# Designing a minibinder for a NIPSNAP domain-containing protein

This site on a NIPSNAP domain-containing protein mixes hydrophobic side chains, charged groups and exposed backbone across helices and strands. How can a small helical binder cover it while compensating the polar groups that lose contact with water?

Target: MSQYQLRVYTLRSPEALVAYENIWSQHIPGMAKHRITTHGVWTVPAAPGSEEPQLYALVSYRDADDVQERLEAYLSSPEFRADMEGFDISQIVGVAESVLTPTADSPLR

Starting binder: MTLEELIEAFEKIEEGLSFSEKYKKYGEAGEYLKELAGSDLDPKEKAKDPREQQIALASLLKKKLPGISYLSIFFALEDAIEELEQ

Backbone model:
Amino acid sequence: MSQYQLRVYTLRSPEALVAYENIWSQHIPGMAKHRITTHGVWTVPAAPGSEEPQLYALVSYRDADDVQERLEAYLSSPEFRADMEGFDISQIVGVAESVLTPTADSPLR
Amino acid sequence: MTLEELIEAFEKIEEGLSFSEKYKKYGEAGEYLKELAGSDLDPKEKAKDPREQQIALASLLKKKLPGISYLSIFFALEDAIEELEQ
């Protein structure tokens, strides 16, 4: 079984969301080099009266791996630095994350 | 990047926002970083390069503020570093 992490990024604007979508297309192969598998990336537009849309990403780590160790290895990698080059980090309002354990019959486990 | 440089970056960001607004955005991390302003990182956080220092500090803050997302702390520190470098 794998250890799953759901990440919810809140972006400052629809334009920032588009920029961050492009960043995530590059993140997928970079994270894979660090044994972090991407299962999906989705967008949620801002609700009416809001300007802060969201990007959802579901990733997983091997059950034998330390989640924090893998994440830190990726964050210190040249792949991550290259992906984020030129992106205005202030456009990320915040990130919510949940560690998820699959149920026995989960299609992703 | 040193702890002192990181604290200065955080303070510069707060100059544009009230303490309450900054604290709400980062949860408890912002207030905790202000309390660390007069303290040194332990020897482990004296890592060799700025990204390792950022990661070490984020890890320390996560242990102190377990209810706040590690990635939120990491990106808040990244944002603070970028503000200092302007």

All structures and outcomes here are computed, and none comes from a binding experiment. Each design is compared with the parent, the best design so far. Residues belong to the binder unless marked as the target's.

## S59R + D79E

S59 grazes target E72, and D79 rests against target I89 and S90. What do longer side chains do?

Prediction: The design ranks higher and becomes the parent. R59 forms a salt bridge with target E72, a plausible but unisolated source of the gain. E79 keeps the same partners, while S72 loses its hydrogen bond to the backbone of target V95.

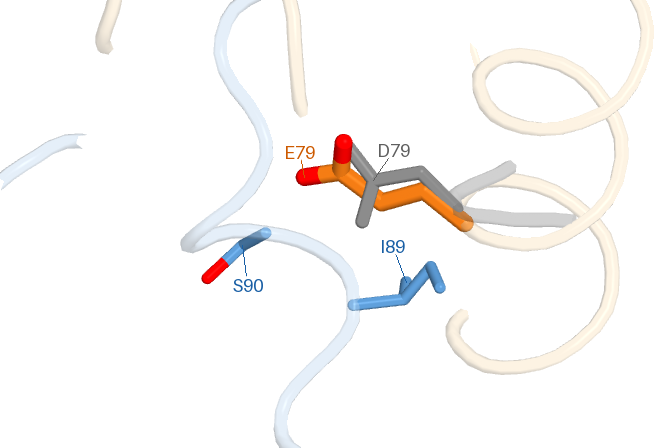
D79E beside target I89 and S90, with the old side chain gray, the new one orange and target residues blue. Here and below, any dashes link polar atoms that lie close in one sampled model; some don't hold up in repeat predictions, and the text doesn't count them.

## L17V + Y70E

L17 has no lasting target contact. Y70 touches target L71, and its backbone bonds to target E97. Can glutamate replace the ring?

Prediction: This design ranks far lower, with no reliable pose. A charge beside the target's leucine may be costly.

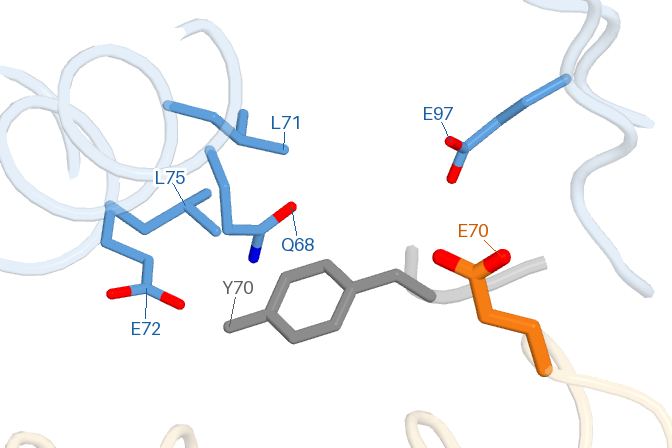
Y70E overlaid on the parent's pose, near target L71, E72 and E97.

## L17H + K25M

L17 lies in a loop off the interface. K25 bonds to the backbone of target S90 and I92, touches target V93 and sits near positively charged target R12. Does the lysine matter?

Prediction: The ranking hardly moves, and the parent stays. M25 makes no lasting contact, but K22 reaches target V93 and S72 regains its hydrogen bond, perhaps compensating.

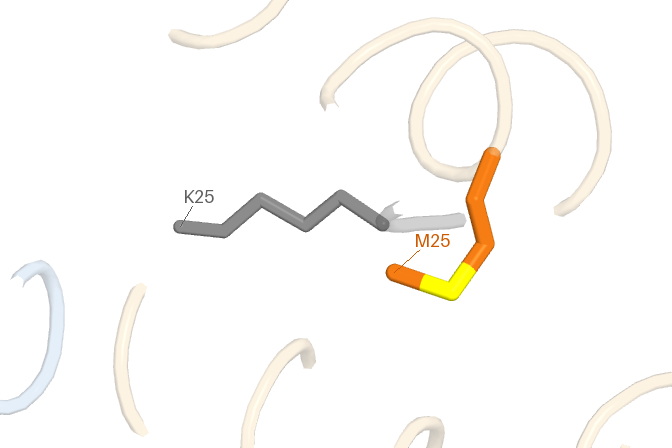
K25M with the old binder overlaid on the new pose and no target residue close enough to draw.

## L71P + S72D

L71 nestles among target R7, L71, L75, V95 and E97, while S72 skims the target strand. How do proline and aspartate fare?

Prediction: A far weaker binder is expected, and its pose is uncertain. Proline lacks the amide hydrogen that L71 likely donates to target E97, and aspartate may repel that same residue.

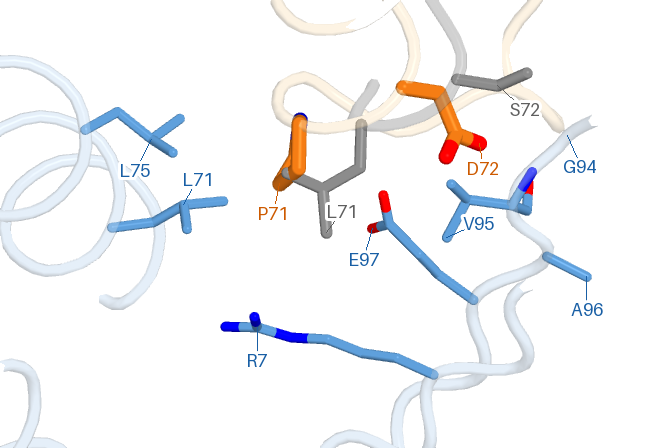
L71P + S72D overlaid on the parent's pose, near target R7, V95 and E97.

## A29I + A56K

Neither A29 in helix 3 nor A56 in helix 4 steadily touches the target. Does enlarging them change anything?

Prediction: The design ranks far higher and becomes the parent. Neither new residue makes a lasting contact, although S72 again bonds to the backbone of target V95. The contacts explain little; better support of the binder's fold is one possibility.

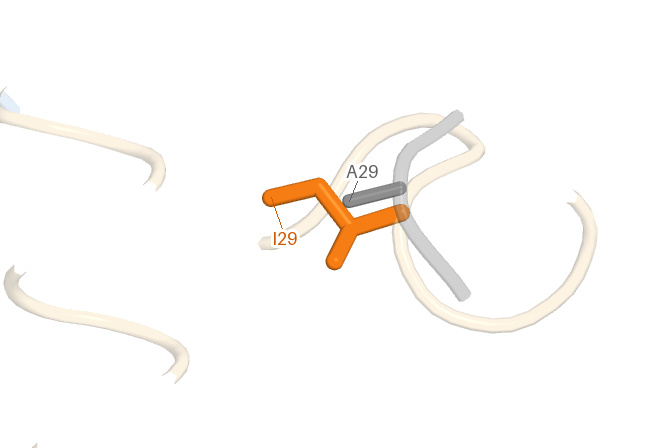
A29I, with no target residue close enough to draw.

## R51W + E79I

R51 bonds to the backbone of target L75 and touches target S76. E79 meets target I89 and S90. Do hydrophobic replacements suit them?

Prediction: The pair ranks far lower. The pose shifts, with W51 against target S76 and R81 and I79 against target I89. Losing the arginine's hydrogen bond and K24's salt bridge to target E52 may contribute.

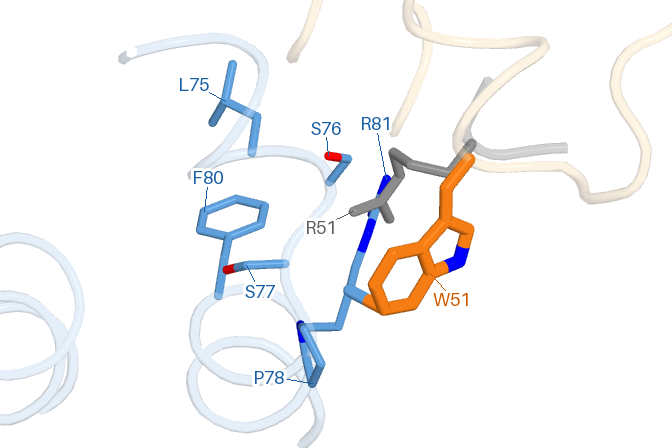
R51W near target L75, S76 and R81.

## Y70Q + L71D

Y70 touches target L71 and bonds to target E72, while binder L71 lies among hydrophobic and charged groups. Can both become more polar?

Prediction: The expected result is a weaker binder. Q70 bonds to the backbone of target Q68, and D71 gains a salt bridge to target R7 and a hydrogen bond to target Y9. Reduced hydrophobic packing and repulsion from target E97 probably outweigh these gains.

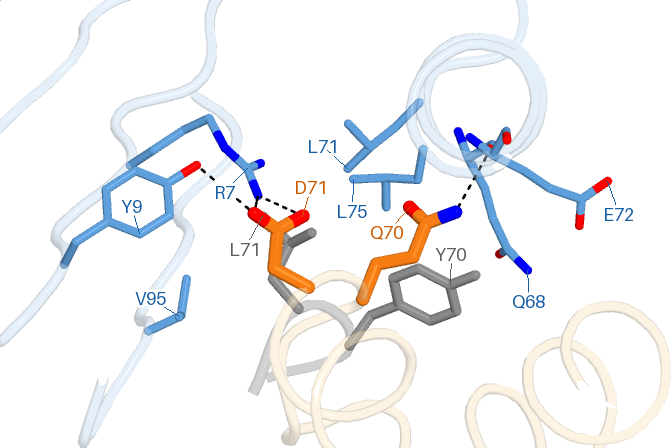
Y70Q + L71D near target R7, Y9 and Q68.

## S72V + E82L

S72 bonds to the backbone of target V95, and E82 only brushes target I89. What if both become nonpolar?

Prediction: The design ranks far lower. V72 and L82 pack against those same partners, but the serine's bond disappears, as do backbone hydrogen bonds from S69 and Y70 to the target strand. A disturbed fit there is a likely cause.

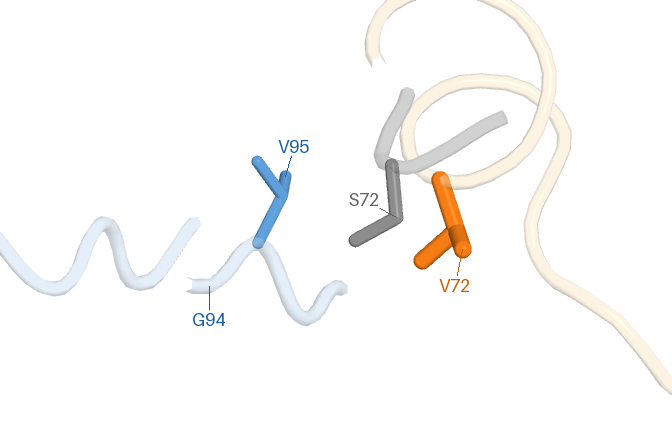
S72V beside target G94 and V95.

## F74M + F75Q

F74 covers target L75 and F80, and F75 contacts target F80, I89, I92 and V95. Can flexible chains substitute for the rings?

Prediction: Binding is expected to be far weaker, and no dependable pose emerges. Glutamine probably suits this hydrophobic patch poorly, though methionine may share the cost.

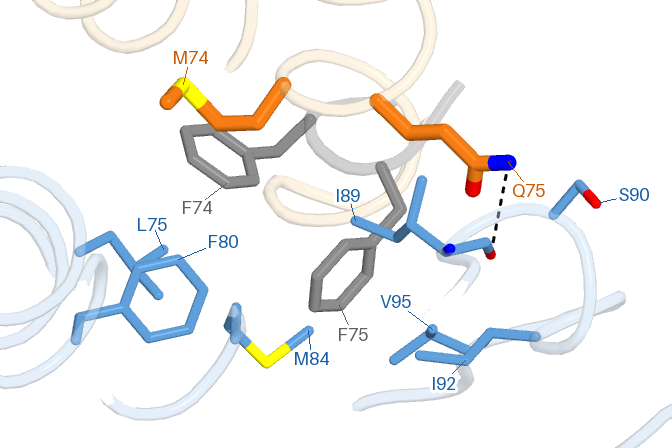
F74M + F75Q near target L75, F80, I89 and V95.

## K25Y + L71D

K25 bonds to the backbone of target S90, and L71 spans target residues including L75 and V95. How does aspartate fare alongside this tyrosine?

Prediction: This combination ranks far lower. Y25 bonds to the backbone of target V93, and D71 again pairs with target R7 near the like charge of target E97. Lost K24 and R51 contacts may add to the cost of removing leucine.

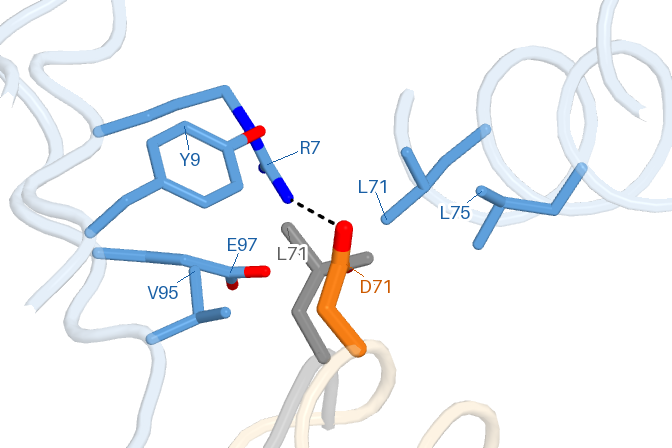
L71D among target R7, V95 and E97.

## S72Y + E79D

S72 bonds to the target strand, and E79 lies on target I89 and S90. What follows when one grows and the other shrinks?

Prediction: A far weaker binder is expected. The pose shifts, Y72 meets target I89, and D79 loses steady contact. The ring may be hard to accommodate beside the strand.

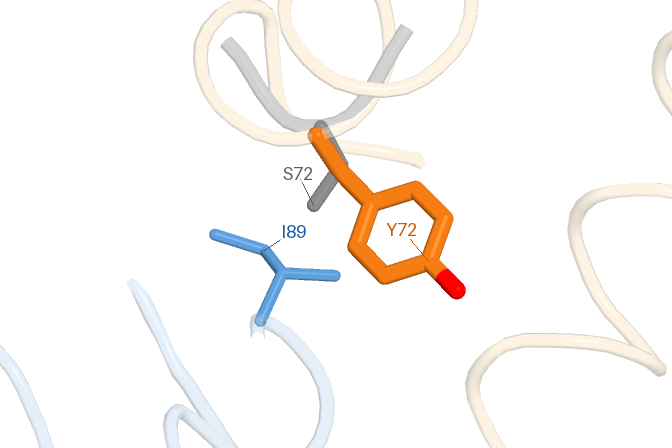
S72Y near target I89, with the old binder overlaid on the new pose.

## K25I + S69N

K25 bonds to target S90. S69, in the loop before helix 5, bonds to target E97 and the backbone of target V95. Are they replaceable?

Prediction: The design ranks far lower and cannot be placed reliably. Since K25M is tolerated in an earlier parent, suspicion falls on asparagine's altered bonding geometry.

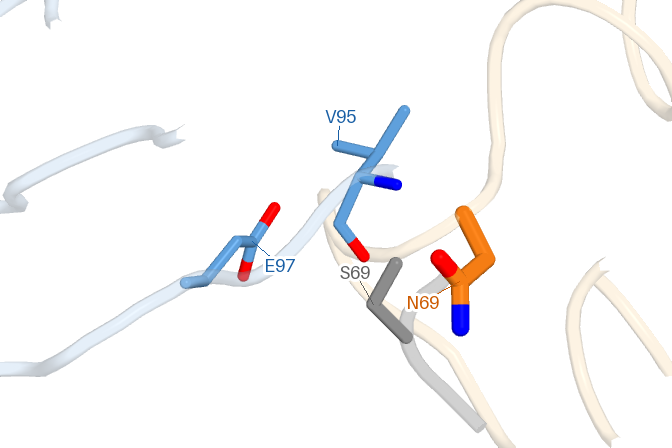
S69N beside target V95 and E97.

## S69M + E78M

S69 bonds to the target strand, and E78 leans on target I89. What do two methionines offer?

Prediction: They rank far lower, without a trustworthy pose. Losing the serine hydroxyl would explain both results at position 69, though neither isolates it.

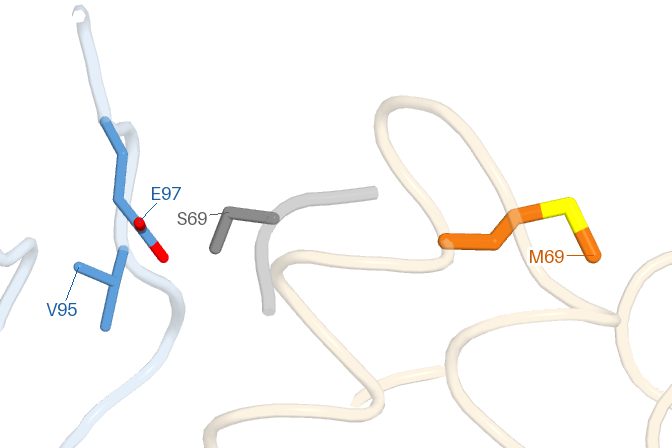
S69M overlaid on the parent's pose, beside target V95 and E97.

## I29G + I55P

I29 has no steady target partner, while I55 touches target E72. How do their helices take glycine and proline?

Prediction: The design is expected to bind far more weakly. P55 touches target E72 and L75 in a shifted pose. Both replacements tend to destabilize helices, so the fold may suffer.

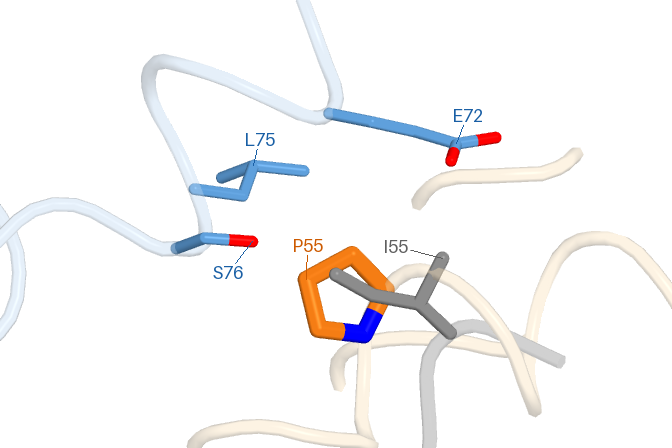
I55P near target E72, L75 and S76.

## K24Y + E82V

K24 forms a salt bridge with target E52, and E82 hardly reaches target I89. What does removing both charges do?

Prediction: The design ranks lower. Y24 finds no steady partner and V82 remains marginal, making the lost salt bridge a likely cause.

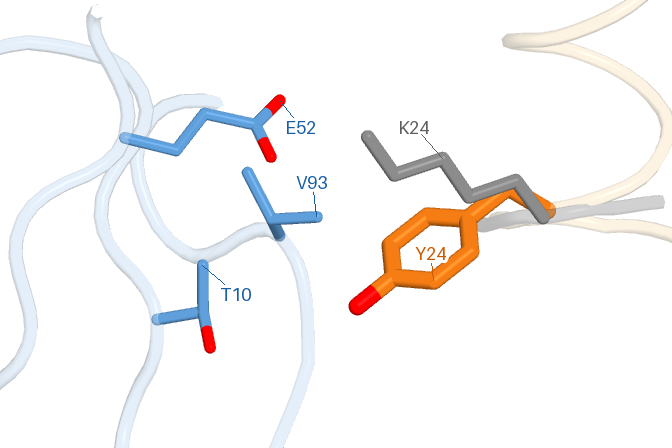
K24Y near target T10, E52 and V93.

## L60A + S72L

L60 makes no lasting target contact, and S72 bonds to the backbone of target V95. Can leucine stand in for serine?

Prediction: The design ranks about level with the parent, which is retained. L72 lies against target G94 and V95, so packing may offset the missing hydrogen bond.

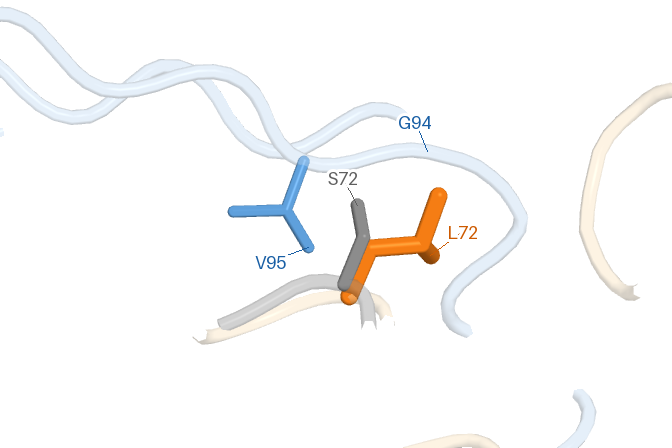
S72L beside target G94 and V95.

## Y70Q + F74L

Y70 contacts target L71, E72 and E97, and F74 covers target L75 and F80. Will smaller side chains serve?

Prediction: This design ranks far lower, and its pose is unresolved. Q70 is compatible with a defined pose in Y70Q + L71D, so losing both rings may remove too much packing.

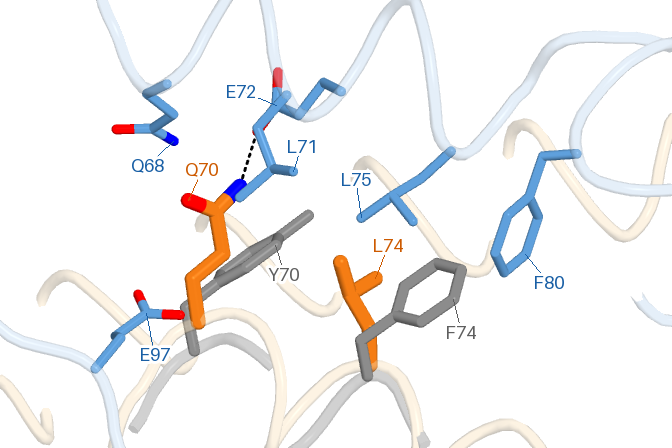
Y70Q + F74L near target L71, E72, L75 and F80.

## What this target wants

The best design carries S59R + D79E + A29I + A56K and ranks far higher than the start.

Final binder: MTLEELIEAFEKIEEGLSFSEKYKKYGEIGEYLKELAGSDLDPKEKAKDPREQQIKLARLLKKKLPGISYLSIFFALEEAIEELEQ

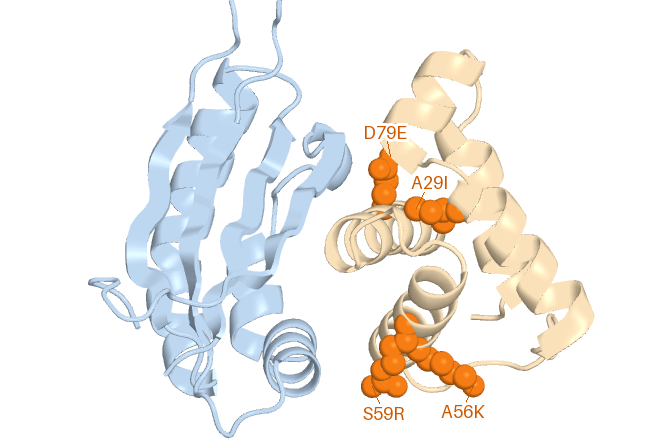
The final complex, with the target pale blue, the binder pale orange and side chains that differ from the start as orange spheres.

The predictions favor a hydrophobic face on helix 5: leucine at 71 and aromatic rings at 70, 74 and 75, covering target L71, L75, F80, I89 and V95. Alongside it, they favor serine at 69 and backbone hydrogen bonds to target E97. Position 72 accepts serine or, with L60A, leucine.

Around this core, the favored design pairs K24 with target E52, R59 with target E72 and R51 with the backbone of target L75. It also keeps I29 and K56, which help as a pair without steady target contact.

The predictions disfavor acidic residues at 70 and 71, replacing the phenylalanines, and putting proline or glycine into the helices. Because the mutations come in pairs, each preference for a single position remains an inference.